# Fitting a minibinder to a Flavobacteriaceae cupin domain protein

How does a helical binder grip a surface made largely of loops, where oily methionines lie among charged and polar groups? It must bury the nonpolar side chains without leaving the polar ones unpartnered. Here the target is a cupin domain-containing protein from Flavobacteriaceae, and the binder has 70 residues.

Target sequence: MKHSTILFVIVLFIAFNSTAQAQKKSTMAKMPSTKIISAVDVEEEIDGQSARVSTVEVTLQPKAESMPHRHPGPVYGYVLEGTYEFKVEGQPLRTLHPGDTFYEPLMALHEVGTNPSSNSITRVLAIVTHPRSAKNLVILEKAMEMAE

Starting binder: QLSDEEFFKVLRRLFKRRGVDVDDSDIKRLAKYANKEGDDLKEEVLEYLEDPDNTKDDFLFMAVYLIKQQ

Here is the predicted structure of the unmutated complex.
């Protein structure tokens, strides 16, 4: 019957998509997810370069953490939601809560950016002033070399 | 099953298409690790790179995270 065949195909398609979606998030949930929510070109030159201020929303699933990284400009941060463990080189480790702010100097090593919660998300705004020519807003330390 | 070199070329094309500045040496390490771990991780990496909601920074975090896991 045509209706039975169509219903079977639709049910199989829905089940397949649901499984694929769950599989897609299993490993990637341990890493930050970012969204550039605005980018504004500054009229003045900064350090002799054309500059941009980018506002980035960072979401950390439970236990997610960033790898150590640097930014091509100073970062002014604000915790929107959840708990954020934060350390930049030369400063002590801080545990931050909604409404708290933080600062990362130009090219300072962001050593810790972690959601310590096992069941809640963390959301942070990161406002980065950087050259317009910057290809990425995050500059990662080179990964350890793997042996063959 | 793709060799490490064949999978490296697939990943390099995808990173380039997304405009992500990742060294070939890091992409080679990612490809080798994903091949070693198996098809589930390889599919997850490909789906992540294909997802329009992910940013360039998301891809950089992924690459380094996975390489570090060895």

All structures and binding outcomes here are computed, and none has been measured. Mutations are always in the binder, and each round modifies the current lead, initially the starting design.

## Round 1

In binder helix 4, M62 rests against target M28 and M31, while I67 grazes target M144. Is predicted binding enhanced by M62L/I67M?

No, it is greatly diminished. No reliable pose emerges. Branched leucine may fit the target methionines poorly, but either mutation could be responsible.

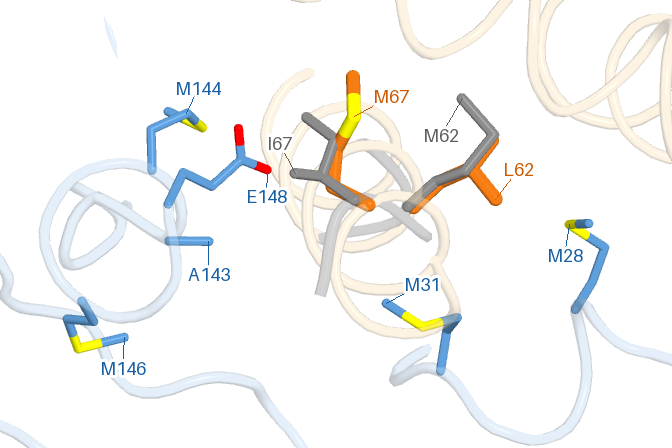
M62L/I67M near target M28, M31 and M144, with old side chains gray, new ones orange and target residues blue. Each close-up shows one of several predicted models, with close polar atoms joined by dashes; the text counts only contacts that most of the models share.

## Round 2

Binder Y65, a turn beyond M62, lies against target K30, M31 and M67. Is predicted binding preserved, improved or reduced following M62I/Y65I?

It is sharply reduced, and the placement becomes uncertain. Two short, branched side chains probably cover the methionine patch less well, though their effects cannot be separated.

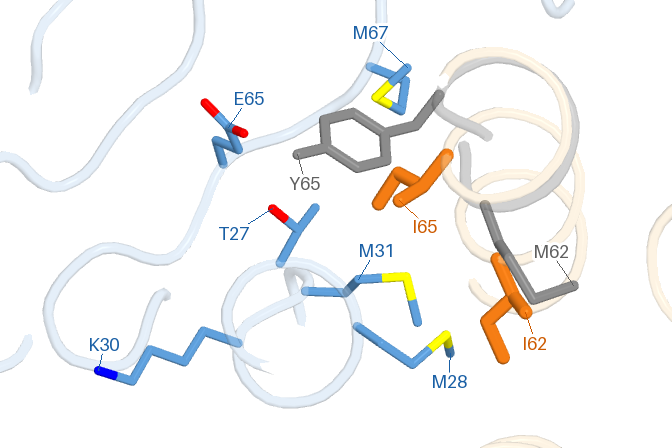
M62I/Y65I with target M28, K30, M31 and M67.

## Round 3

With Y65W alone changing the ring that meets target K30, M31 and M67, is the binder expected to hold on as well as before?

No, it is predicted to hold on less well, and has no dependable pose. Aromatic character seems insufficient, so tyrosine's particular shape or hydroxyl may matter.

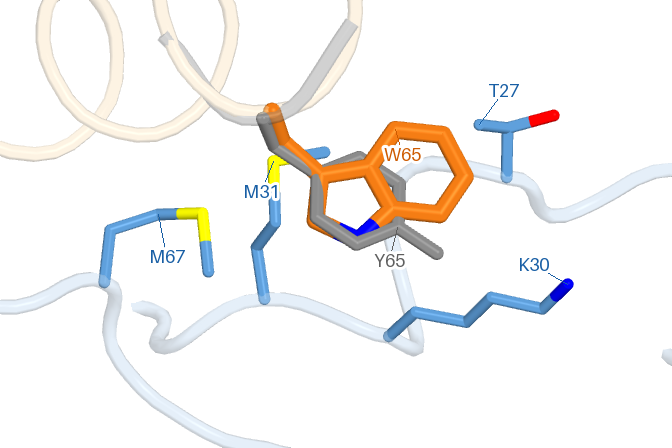
Y65W beside target K30, M31 and M67.

## Round 4

R29, in binder helix 2, leans on target E145. Does R29S gain or lose predicted affinity against the current lead?

Neither; it is roughly conserved. Serine makes no lasting target contact, while binder L60 picks up target L140. The arginine appears dispensable, but the starting design remains the lead.

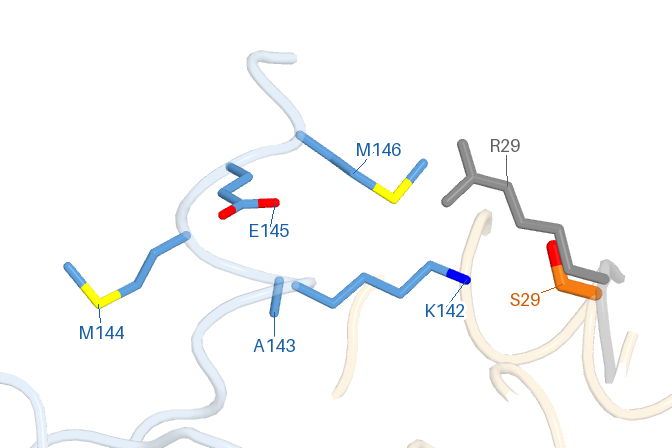
R29S near target E145.

## Round 5

S25, in binder helix 2, has no regular target partner, and L41, in helix 3, brushes target T27. Does S25Y/L41E enhance predicted binding?

No, it diminishes it severely, leaving the pose unresolved. Replacing leucine with a charge could disturb the binder's own packing, although the added tyrosine may also contribute.

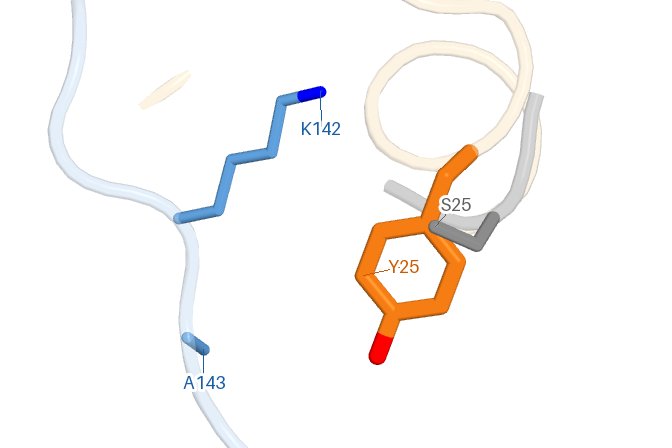
S25Y, from S25Y/L41E, with target K142 and A143.

## Round 6

Binder R29 contacts target E145, and binder M62 contacts target M28 and M31. Does R29Y/M62L preserve, improve or reduce predicted binding?

It reduces it greatly, with no trustworthy pose. Every variant altering M62 has fared badly, which suggests that its flexible chain matters, but each carries a second mutation.

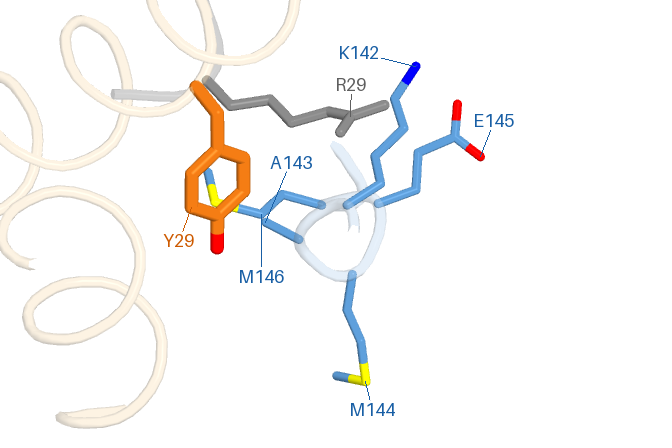
R29Y near target E145, with the variant overlaid on the earlier design's pose.

## Round 7

If R29W alone replaces the arginine beside target E145, should the binder still hold on as well?

No, its predicted hold is far weaker, and it finds no clear placement. Since serine is tolerated, a bulky ring is a likelier problem than the lost charge. That could also apply to R29Y.

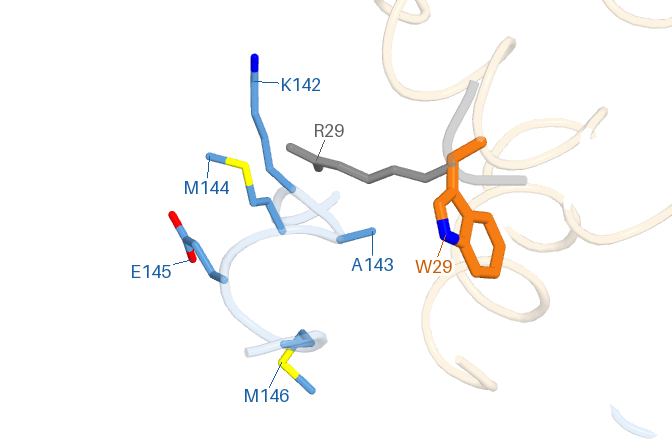
R29W among target residues K142 to M146.

## Round 8

D51 sits in a binder loop without consistently touching the target. Does D51Y gain or lose predicted affinity?

It loses a great deal, and the pose is uncertain. Target contacts do not explain this; perhaps aspartate helps shape the loop leading to helix 4.

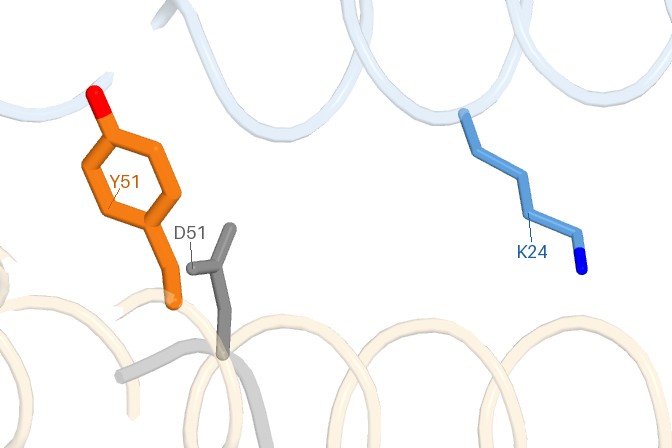
D51Y with target K24.

## Round 9

E44, in binder helix 3, hydrogen-bonds to target T27 and the backbone of target M28, whose side chain is part of the methionine patch. Is predicted binding enhanced by E44A?

No, it is greatly diminished, and no convincing pose remains. Alanine cannot make those side-chain bonds, so glutamate probably anchors this target loop.

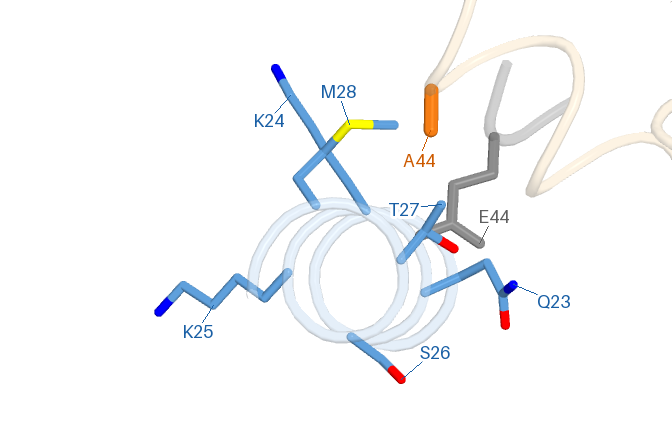
E44A beside target S26, T27 and M28.

## Round 10

K56, early in binder helix 4, only skims target K135 and N136. Is predicted binding preserved, improved or reduced following K56Q?

It is improved, and K56Q is carried forward. Glutamine touches the same residues just as lightly, so contacts reveal little. Removing a positive charge near target K135 may ease repulsion.

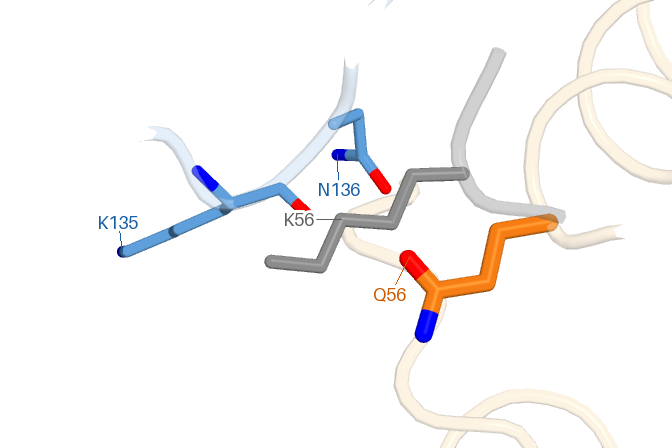
K56Q next to target K135 and N136.

## Round 11

In binder helix 3, D40 grazes target K24, and E43 has no lasting target contact. Is D40L/E43Y expected to hold on as well as the current lead?

No, its predicted hold is much weaker, with no settled pose. Losing two acids near a lysine-bearing loop may cost attraction, but neither mutation is isolated.

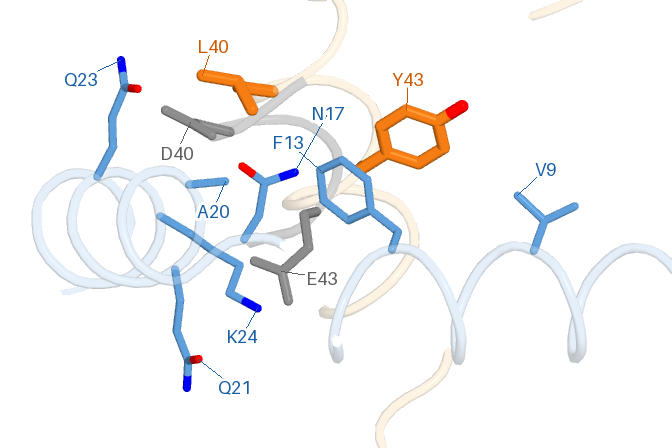
D40L/E43Y with target residues including Q21, Q23 and K24.

## Round 12

D26, in binder helix 2, lies near the similarly charged target E145, while K42, in helix 3, has no regular target partner. Does D26V/K42M gain or lose predicted affinity?

It loses affinity in the model. Neither new side chain engages the target steadily, although binder I67 gains contact with target M146. Valine's poor fit to helices might offset any relief from repulsion, or K42M may be responsible.

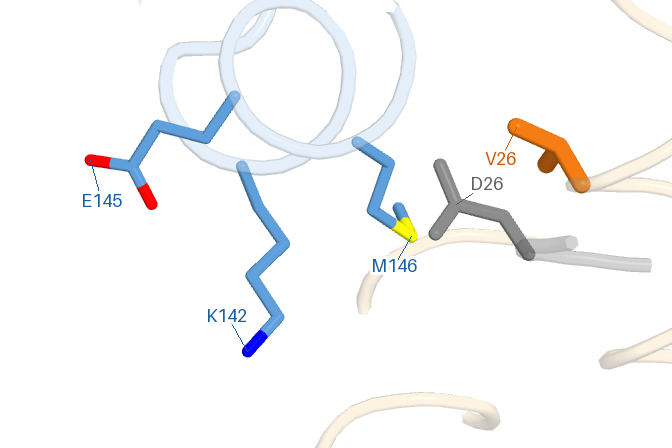
D26V, from D26V/K42M, near target K142, E145 and M146.

## Round 13

D39, in binder helix 3, makes no persistent target contact, and L66, in helix 4, brushes target T27. Does D39V/L66N enhance predicted binding?

No, it diminishes it sharply, and the placement is unclear. Polar asparagine may weaken helix 4's hydrophobic packing, though D39V could share the blame.

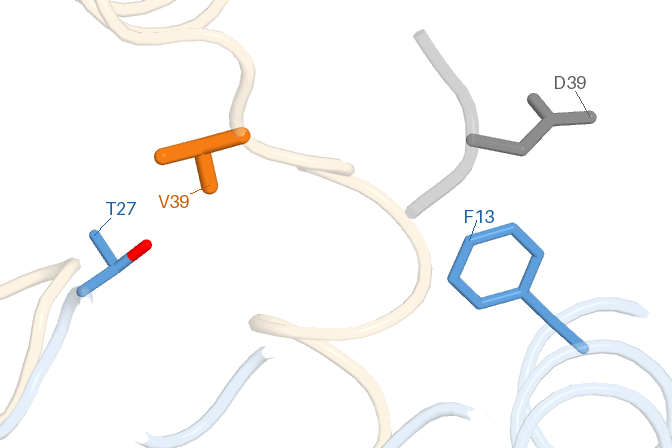
D39V with target F13 and T27, the variant overlaid on the earlier design's pose.

## Round 14

Binder D26 sits near acidic target E145, while F61, in helix 4, nestles among target P32, S66, H69, V138 and L140. Does D26M/F61Y preserve, improve or reduce predicted binding?

It improves it, and both mutations join the lead. Binder M26 has no steady target partner. Binder Y61 lies against target M31, P32, M67 and L140 and hydrogen-bonds to the backbone of target M67.

The pose shifts. Binder R29 now bonds to target M146's backbone, binder D57 bonds to target N136, and binder Y48 reaches target M31. Binder E44 loses its bond to target T27, and binder T55 leaves target T34. Tyrosine plausibly suits a nonpolar pocket edged by exposed backbone, but removing the aspartate's charge may also help.

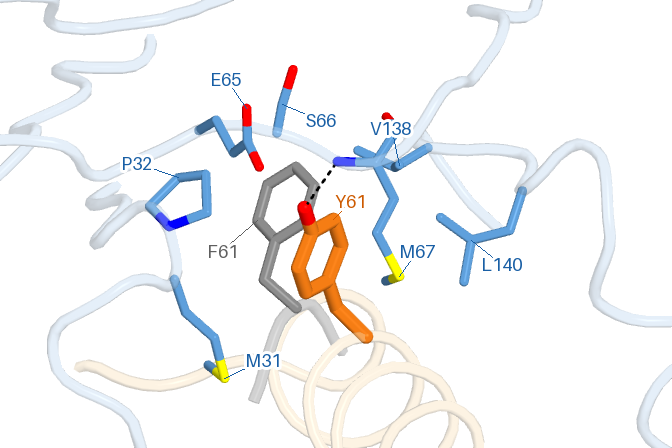
F61Y, from D26M/F61Y, among target M31, P32, M67 and L140.

## Round 15

Near the end of binder helix 4, I67 now touches target M146, and K68 touches target M67 and M146. Should I67L/K68D hold on as well as the current lead?

Yes, and it is predicted to hold even better, so both mutations are kept. Binder L67 retains target M146, binder D68 forms a salt bridge with target K142, and binder V64 gains target K142 and M146. Charge pairing is a plausible cause, although leucine's contribution is not separated.

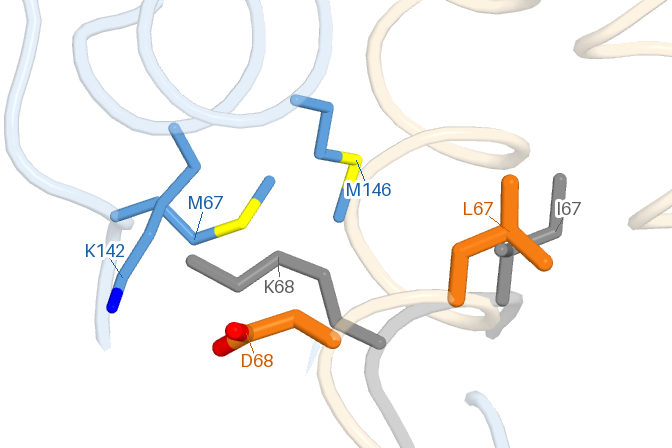
I67L/K68D with target M67, K142 and M146.

## Round 16

Binder E43 has no regular target partner, and L60, in helix 4, lightly touches target N136 and L140. Does E43K/L60Y gain or lose predicted affinity?

It loses affinity in the model. Binder Y60 reaches target A143, while binder K43 remains unengaged. Either the larger ring or the charge reversal could outweigh the new contact.

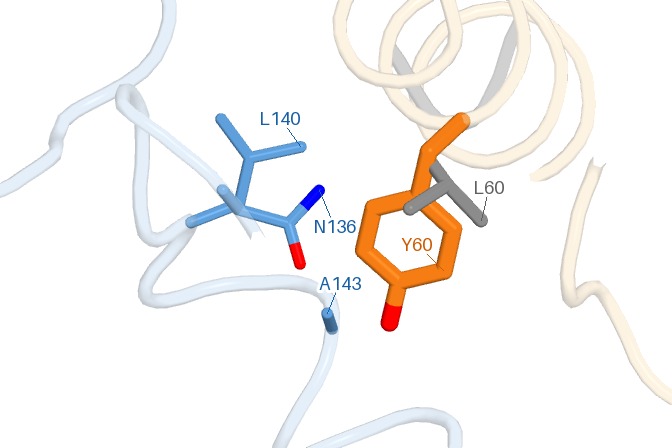
L60Y, from E43K/L60Y, near target N136, L140 and A143.

## Round 17

S3, in the binder's opening loop, makes no lasting target contact, while binder L60 skims target N136 and L140. Is predicted binding enhanced by S3T/L60Y?

No, it is diminished. Binder Y60 meets target L140 and A143, but binder E44 loses a hydrogen bond to target S26. Two setbacks with different partner mutations point toward tyrosine, whose bulk may unsettle the interface.

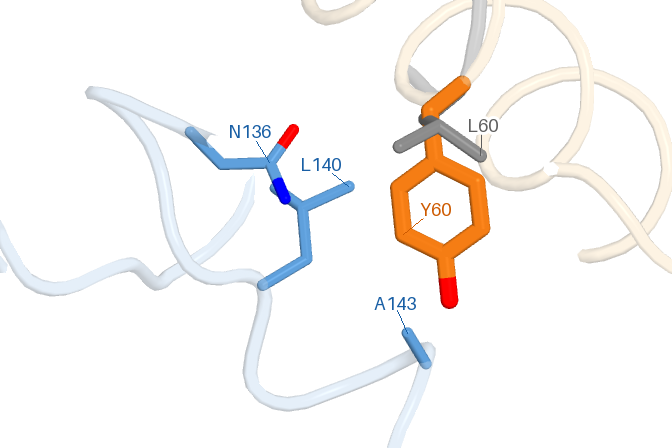
L60Y, from S3T/L60Y, with target N136, L140 and A143.

## The resulting design

The best design is the round 15 lead, carrying D26M/K56Q/F61Y/I67L/K68D. Its predicted binding is far better than the starting design's, and its interface is modelled with confidence.

Final binder: QLSDEEFFKVLRRLFKRRGVDVDDSMIKRLAKYANKEGDDLKEEVLEYLEDPDNTQDDFLYMAVYLLDQQ

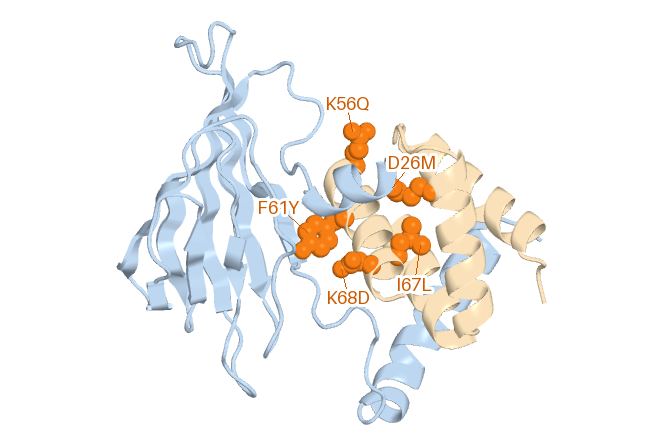
The final complex, with the target pale blue, the binder pale orange and changed side chains as orange spheres.

## What this target wants

The predictions favor a hydrophobic face on helix 4. Binder Y61, M62 and Y65, helped by Y48 and L66, cover target M28, M31 and M67, with Y61 also bonding to backbone. Aliphatic binder V64 and L67 extend that face to target M146.

Polar partners are favored around it. In the final model, binder E44 bonds to target S26 and the backbone of target T27 and M28. Neutral binder Q56 bonds to target K135's backbone, binder D57 to target N136 and L137, and binder D58 to target T34. Acidic binder D68 pairs with target K142.

The predictions argue against alanine at binder position 44, tryptophan at 29 or 65, and tyrosine at 51. Paired mutations also suggest avoiding branched replacements at 62, tyrosine at 60, and polar replacements at 41 or 66.